# Designing a helical minibinder against an immunoglobulin-like domain from Zhihengliuella

The binder covers a mixed surface. A short helix offers small residues, mostly alanine and serine. Beside it, neighboring strands carry charged side chains of both signs, and a nearby loop is largely greasy. The target is the bacterial spore germination immunoglobulin-like domain-containing protein from Zhihengliuella, and the binder is an 85-residue helical minibinder.

Target sequence: MTTGSSFTRVAAVAAGAVLLSGCAAGAPGGGSSSSLATTATASIAPSSSEPSSSEPSSPKSSSGAATTSAPASGSADAPGPSASLPAAEAASVVFPAPGRSDFAAPEAAAQAFATDYAGFSAPRISDFRQGDTRSGEFEVTAAGGRLSTTVLVRQLSDGAWYVLGSVTADIQVTAPEAGSNVSSPVAVSGQARAFEGNVVVQVRDAAGEVLGQQPVTGSGGPDLGPFAGDIDFTEPGSGQGAVLFLTYSARDGSLEQVAAVPVLFGG

Starting binder sequence: IEELFKQAEELKEEILEDDDEDDEEERERRMEEYRKRFSEILSRIMKEMQAILDSGEGEAELGLLYIKLYNLREFFKVEFRSRRR

The two are predicted to dock like this:
Amino acid sequence: MTTGSSFTRVAAVAAGAVLLSGCAAGAPGGGSSSSLATTATASIAPSSSEPSSSEPSSPKSSSGAATTSAPASGSADAPGPSASLPAAEAASVVFPAPGRSDFAAPEAAAQAFATDYAGFSAPRISDFRQGDTRSGEFEVTAAGGRLSTTVLVRQLSDGAWYVLGSVTADIQVTAPEAGSNVSSPVAVSGQARAFEGNVVVQVRDAAGEVLGQQPVTGSGGPDLGPFAGDIDFTEPGSGQGAVLFLTYSARDGSLEQVAAVPVLFGG
Amino acid sequence: IEELFKQAEELKEEILEDDDEDDEEERERRMEEYRKRFSEILSRIMKEMQAILDSGEGEAELGLLYIKLYNLREFFKVEFRSRRR
Repeated sequence: MTTGSSFTRVAAVAAGAVLLSGCAAGAPGGGSSSSLATTATASIAPSSSEPSSSEPSSPKSSSGAATTSAPASGSADAPGPSASLPAAEAASVVFPAPGRSDFAAPEAAAQAFATDYAGFSAPRISDFRQGDTRSGEFEVTAAGGRLSTTVLVRQLSDGAWYVLGSVTADIQVTAPEAGSNVSSPVAVSGQARAFEGNVVVQVRDAAGEVLGQQPVTGSGGPDLGPFAGDIDFTEPGSGQGAVLFLTYSARDGSLEQVAAVPVLFGG
Repeated sequence: IEELFKQAEELKEEILEDDDEDDEEERERRMEEYRKRFSEILSRIMKEMQAILDSGEGEAELGLLYIKLYNLREFFKVEFRSRRR
């Protein structure tokens, strides 16, 4: 029996959140598409700042294995919980890998997502806005800017907190659908605006490694405009992953917004 | 609940394909109707998700539903809060 005790909050969250949004058309500034290599370098590196994660004090076994990025769960722990999550929960996860979270608090999951997974540089992260007893959101604002990303977190059945995805005003994703199975190339589409219309699309595996990356073009003007593309990526055969849609500052090349969508491989 | 999400997606498509007619009063009236319809669908989705929470049946799937809901809410915010021009 779950604690399903959040009798009253769902209605309040949904209604209130929908009515309030100051996401004015904050001019998206990540338009330097011609610097794809630069973008990759800047984005890829964010995870490097924590290559061995929870301090290598036990380097013997995991020495840089892919597990350094996500896994902190599944380990050793108590019986039962180290097992896998139900398939439906696993399909909803962007970060960390399903069954591999050891975040005991939602703030820690959102913080790590913003800096280590997505690559924000010194972001401002809001207070937790609880949705129900086990879920809520954070607003992540890029340093020096006004553009924000809403990060959805949820405590899953293993008791740990995960990021399920993110949404932004300037990147409205239509495809792929959250939780869907994808194969290479993955068709992406939506509405976006960004400097020069440039939106970088990445396909990532459960560890956060970029399996493929290509730009797509949305609107370079004040209104959202359609984008579409097919993103080639190295298929991992099976497992959980994510498709990220990123825009960068024209001023200094830093990450400004990210829409993140969980997907499955090898269906 | 899947039917409600389908209705929301269909309304989203209708809104995106809406032609910008010459009559501004008619367009404002139509946009207000869209806002009300969309808001009501979202409210019904949230009620059904609350029922899932309360009953515990289907709770494992709530994560994906929250992701879908957040995407629709972001669309709603952008479409109906930023129309000050």

All structures here are models, and every effect on binding was judged by computer from the predicted interface, not measured in a laboratory.

In the starting design, the binder's third helix did most of the work. Its Leu64 sat against the target's Ala91, Ser92 and Ala178, with Ile67 alongside on Ser92, Leu164, Ala178 and Pro262. Glu59 formed salt bridges with the target's Arg134 and Arg154, Tyr66 hydrogen-bonded to Asp132, and Arg73 paired with Glu137. From the second helix, Leu53 touched Asp132. Each design below made two changes to the working design, so an outcome belongs to the pair unless another design separates them.

1. The first design combined D54H, on the binder's second helix, with R81Y, near the end of the third. Neither Asp54 nor Arg81 had a steady contact with the target. The interface after D54H and R81Y was predicted to be about as stable as before, and the working design stayed as it was. His54 still touched nothing, while Tyr81 met the target's Ala37 in a different pose. Both positions probably sat too far out to matter much.

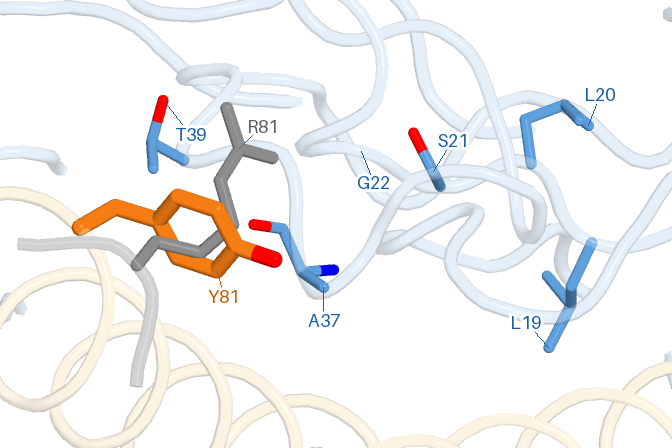
Close-up of R81Y, with the old side chain in gray, the new one in orange and target residues including Leu19, Leu20 and Ala37 in blue. These views use one predicted model apiece and draw its polar contacts as dashes; the discussion ignores those that don't recur across predictions.

2. Next came Y70Q and E74M, both on the third helix. Tyr70 hydrogen-bonded to the target's Glu137 and lay against Thr150 and Leu152. Glu74 lay along Val167, Thr168 and Ala169, with a hydrogen bond to the backbone of Ala169. Due to Y70Q and E74M, the interaction was predicted to be reinforced, and both changes were carried forward. Gln70 kept only Leu152, and Met74 kept its three neighbors without the hydrogen bond. The pose also changed: Tyr66 now hydrogen-bonded to Glu137. A likely contribution is that uncharged methionine suits the greasy Val167 and Ala169 better than glutamate does.

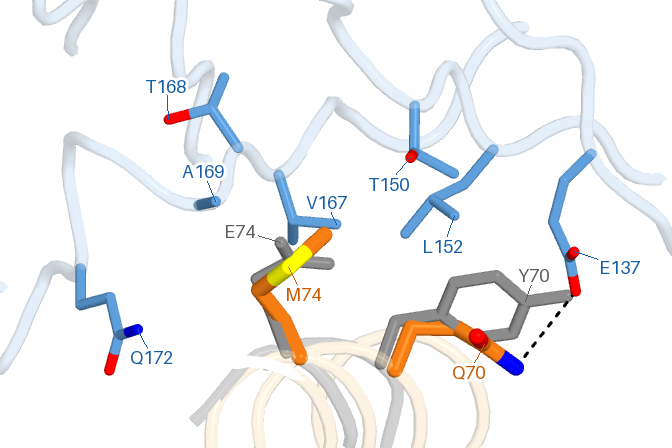
Close-up of Y70Q and E74M, with the target's Leu152, Val167, Thr168 and Ala169 among the residues drawn.

3. This design paired Y66W with F75S. In the working design, Tyr66 rested on the target's Ser135, Gly136 and Leu152 and hydrogen-bonded to Glu137; Phe75 only grazed Gln172. With Y66W and F75S introduced, the model expected steady binding, so neither was kept. Trp66 covered Gly131, Ser135 and Gly136 but lost the hydrogen bond, and Ser75 still grazed Gln172. The binder's Met46 and Leu53 gained contacts with Gly131 and Arg134. Tryptophan is also broad and aromatic, which may be why the swap was tolerated.

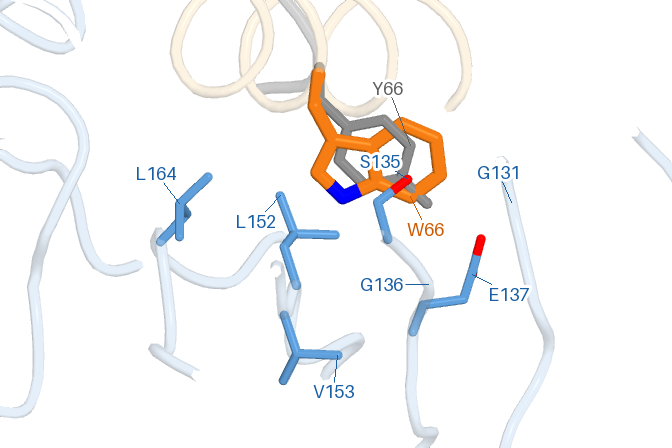
Close-up of Y66W beside the target's Gly131, Ser135, Gly136 and Glu137.

4. L64Q and Y66S altered two central residues of the third helix. Leu64 filled the space by the target's Ala91, Ser92 and Ala178, and Tyr66 had the contacts just described. There was reason to expect much weaker binding from L64Q and Y66S, and the pair was dropped. In a shifted pose, Gln64 made only light contact with its old neighbors and Gly179, and Ser66 only brushed Leu152 and Arg154. The probable cause is the loss of greasy and aromatic surface, though the pair cannot say which loss counted more.

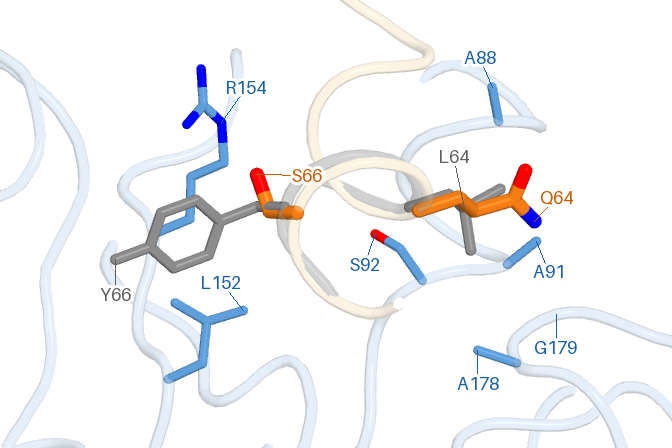
Close-up of L64Q and Y66S, with the target's Ala91, Ser92, Leu152 and Ala178 among the residues drawn.

5. Here Y66L was joined by I67M. Tyr66 had its contacts with Ser135, Gly136, Leu152 and Glu137, while Ile67 touched the target's Ser92, Leu164, Ala178 and Pro262. The interface after Y66L and I67M was predicted to be about as stable as before, and the working design did not change. The pose shifted, with Leu66 on Leu164 and Met67 on Leu152, Leu164 and Gly165. Gln70 also reached Val167, and Arg73 reached Leu20. Both newcomers are greasy, which plausibly let them settle against a neighboring part of the surface.

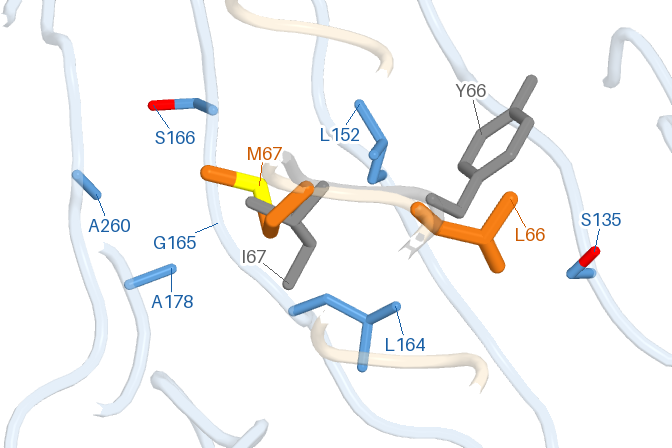
Close-up of Y66L and I67M, with the old binder laid onto the new pose and the target's Leu152, Leu164 and Gly165 among the residues drawn.

6. E59D and L62Q came next. Glu59 held a salt bridge with the target's Arg134, and Leu62 lay against Arg154. Due to E59D and L62Q, the interaction was predicted to be undisturbed, and neither was carried forward. Asp59 bridged to both Arg134 and Arg154, though it also came near the like-charged Glu89. Gln62 stayed on Arg154. Aspartate keeps the negative charge that suits these arginines, which probably helped to hold things level.

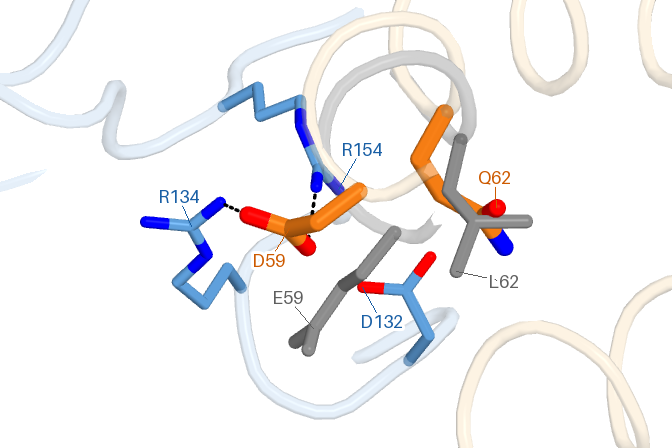
Close-up of E59D and L62Q near the target's Asp132, Arg134 and Arg154, with the old binder laid onto the new pose.

7. This design used E17T on the first helix and L53T on the second. Glu17 had no steady contact, and Leu53 touched the target's Asp132. With E17T and L53T, the prediction was steady binding, and the working design stood. Neither threonine held a steady contact, and the pose shifted. Leucine beside a charged aspartate was probably contributing little.

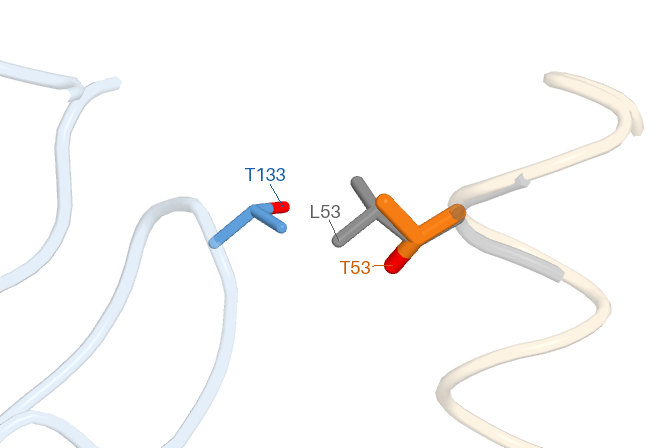
Close-up of L53T near the target's Thr133, with the old binder laid onto the new pose.

8. E13D, on the first helix, was combined with A60K on the third. Glu13 touched nothing steadily, while Ala60 sat against the target's Pro86. There was reason to expect binding neither stronger nor weaker from E13D and A60K, so both were left out. Asp13 remained free of the target, and Lys60 still lay on Pro86. The binder's Glu61 gained contact with Ala88 as the pose shifted. The unchanged contact with Pro86 fits the level result.

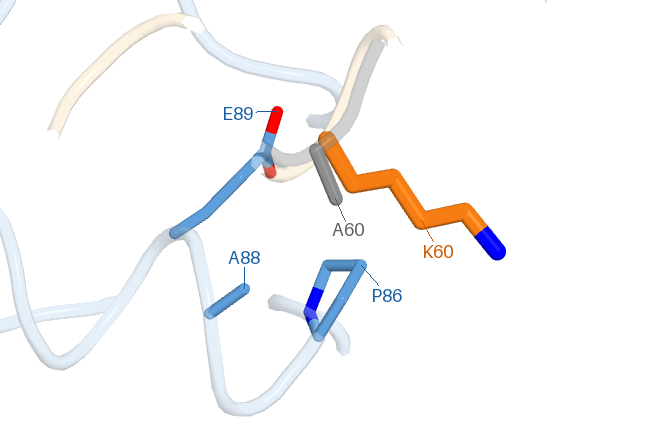
Close-up of A60K beside the target's Pro86, Ala88 and Glu89.

9. G63A and Y66H both fell on the third helix. Gly63 lightly touched the target's Ser92, Arg154 and Leu164, and Tyr66 had its usual contacts, including the hydrogen bond to Glu137. The interface after G63A and Y66H was predicted to be far less stable, and the pair was rejected. Ala63 pressed on Glu89, while His66 only grazed Asp132, Ser135, Leu152 and Arg154. Leu62 lost Arg154, Leu64 lost Ala91 and Ile67 lost Ser92. Extra bulk at 63 may have disturbed these neighbors, but the weaker hold at 66 could equally be to blame.

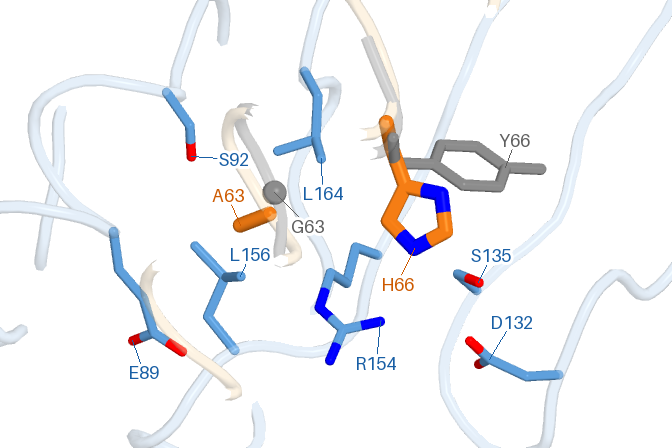
Close-up of G63A and Y66H, with the target's Glu89, Ser92, Ser135 and Arg154 among the residues drawn.

10. The next pair was L16W, on the first helix, and E59Q. Leu16 had no steady contact, and Glu59 bridged to the target's Arg134. Due to L16W and E59Q, the interaction was predicted to be undisturbed, and the working design was retained. Trp16 reached Gln191, whereas Gln59 only skimmed Arg134 and Arg154. Glutamine has no charge to pair with arginine, so the new tryptophan contact may have made up for that loss.

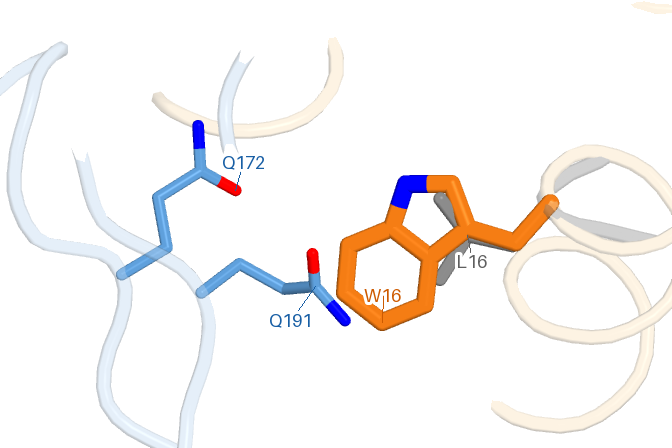
Close-up of L16W near the target's Gln172 and Gln191, with the old binder laid onto the new pose.

11. E61M and G63L were made together. Glu61 lightly touched the target's Ala88, and Gly63 lay close to Ser92, Arg154 and Leu164. With E61M and G63L introduced, much looser binding was predicted, and neither was kept. Met61 had no steady contact, while Leu63 pushed against Glu89 and Ser92 in a different pose. Leucine is far bulkier than glycine and probably did not fit this close approach.

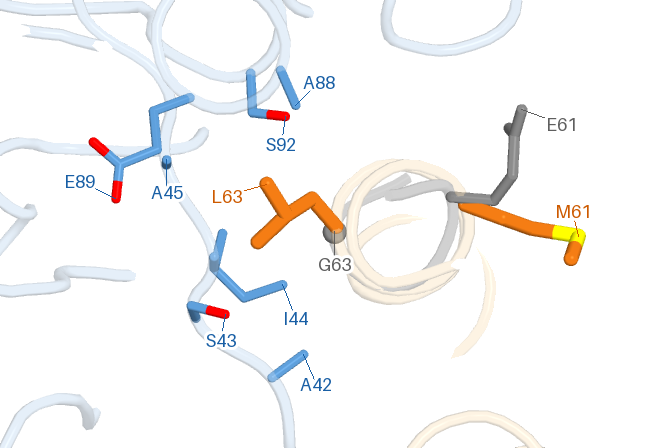
Close-up of E61M and G63L, with the old binder laid onto the new pose and the target's Ala88, Glu89 and Ser92 among the residues drawn.

12. L53N and L64A followed. Leu53 touched the target's Asp132, and Leu64 covered Ala91, Ser92 and Ala178. There was reason to expect that L53N and L64A would make binding much weaker, and the working design was unchanged. Asn53 stayed on Asp132 and gained a hydrogen bond to Arg154, but Ala64 kept only Ala178. Contacts from Leu62 to Arg154, Tyr66 to Ser135 and Ile67 to Ser92 also disappeared. Alanine is probably too small to fill leucine's place.

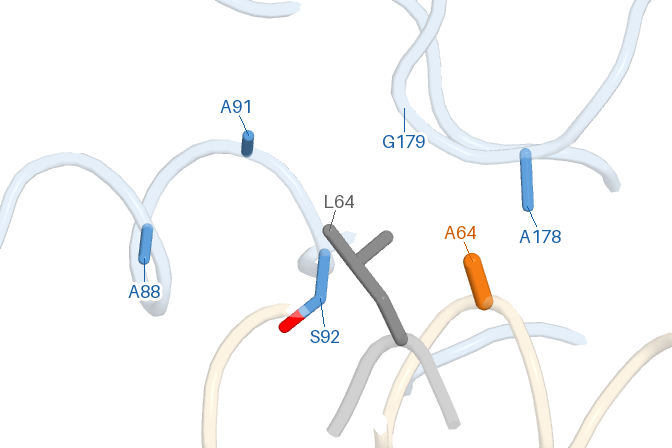
Close-up of L64A beside the target's Ala91, Ser92 and Ala178.

13. L53E and A60E added two negative charges. Leu53 touched the target's Asp132, and Ala60 rested on Pro86. The interface after L53E and A60E was predicted to be more stable, and both changes joined the working design. Glu53 hydrogen-bonded to Thr133, at both its side chain and its backbone, despite lying near the like-charged Asp132. Glu60 covered Ala88 as well as Pro86, and Tyr66 gained Gly131. A polar side chain that can hydrogen-bond to threonine is a plausible gain over leucine, but the pair does not show how the credit divides.

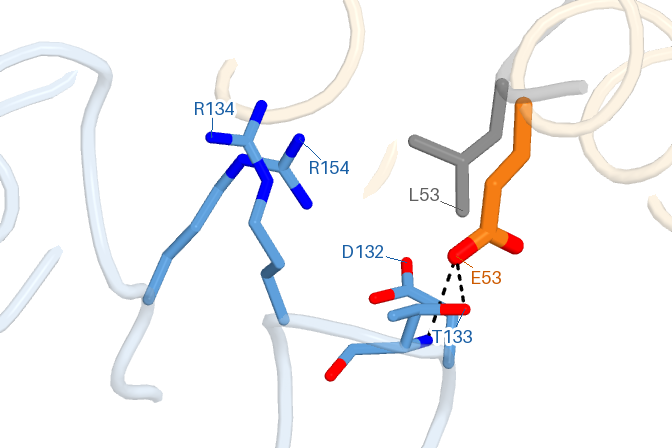
Close-up of L53E beside the target's Asp132, Thr133, Arg134 and Arg154.

14. Y34F and S82R sat on the second and third helices, and neither Tyr34 nor Ser82 had a steady contact with the target. Due to Y34F and S82R, the interaction was predicted to be undisturbed, so neither was added. Phe34 remained out of contact, and Arg82 just reached Asp223. Glu53 exchanged its hydrogen bond to the backbone of Thr133 for a salt bridge with Arg154, and Leu16 lost its contact with Gln191. A light touch between opposite charges at 82 probably added little.

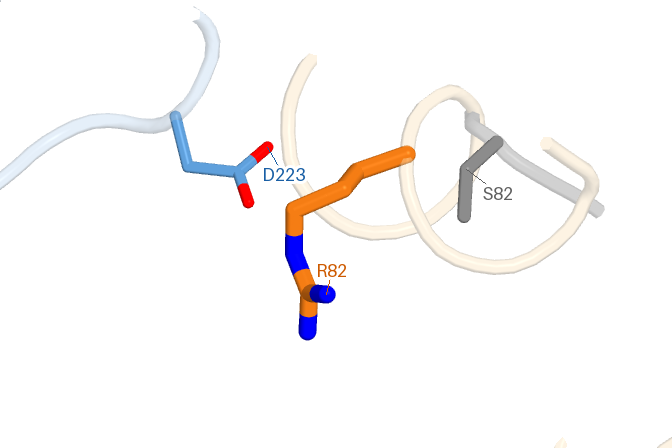
Close-up of S82R near the target's Asp223.

15. E17A was tried with S82R. Glu17 and Ser82 both lacked steady contacts. With E17A and S82R, steady binding was predicted, and the working design stayed as it was. Ala17 and Arg82 touched nothing steadily either, although the pose shifted. That fits positions lying outside the interface.

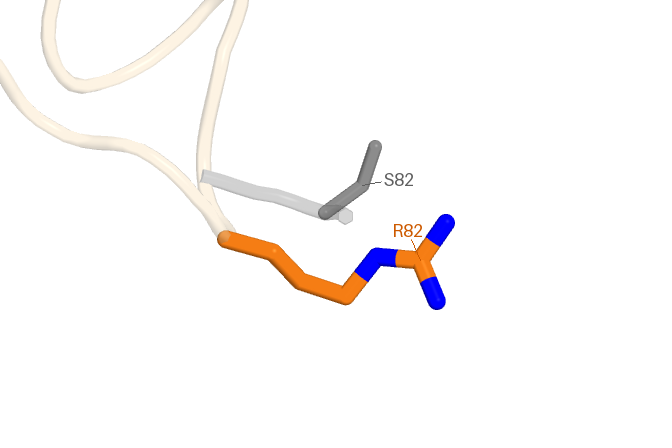
Close-up of S82R, with the old binder laid onto the new pose and no target residue close enough to be drawn.

The best design overall was therefore the one carrying Y70Q, E74M, L53E and A60E, with a predicted interface far better than that of the start.

Final binder sequence: IEELFKQAEELKEEILEDDDEDDEEERERRMEEYRKRFSEILSRIMKEMQAIEDSGEGEEELGLLYIKLQNLRMFFKVEFRSRRR

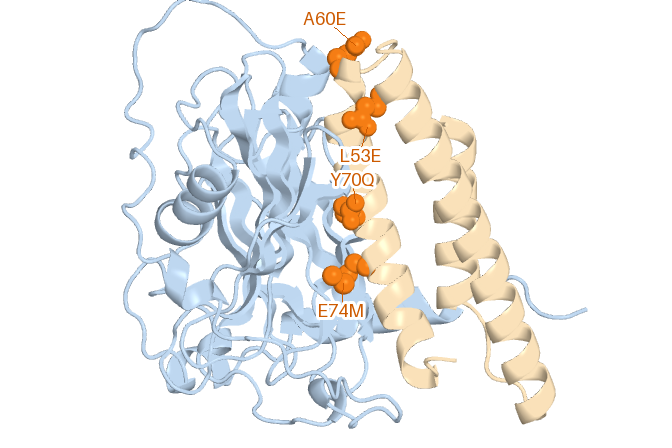
The whole final complex, with the target in pale blue, the binder in pale orange and the side chains that differ from the start as orange spheres.

**What this target wants from a binder**

The predictions favor a third helix with a greasy center. Leucine at 64 is the safest choice beside the target's Ala91, Ser92 and Ala178, since both replacements, glutamine and alanine, appeared in pairs that fared far worse. At 66, broad or greasy side chains are favored: tyrosine, tryptophan and leucine all held up, while serine and histidine appeared only in failing pairs. Position 67 accepted methionine in place of isoleucine.

Glycine at 63 looks worth keeping, because alanine and leucine there both belonged to much weaker designs, though each had a partner change. At 74, methionine suits the greasy loop from Val167 to Ala169, with the caveat that it arrived together with Gln70.

Around the edge, polar and charged residues have a place. Glutamate at 53, near Thr133, and at 60, near Pro86 and Ala88, came with a predicted gain, but only as a pair. Position 59 faces arginines, yet aspartate and even glutamine were tolerated, so its salt bridge seems helpful rather than essential. Positions 13, 17, 34, 54, 81 and 82 offered little leverage. What the predictions advise against is shrinking Leu64, adding bulk at Gly63, or putting a small polar residue at 66.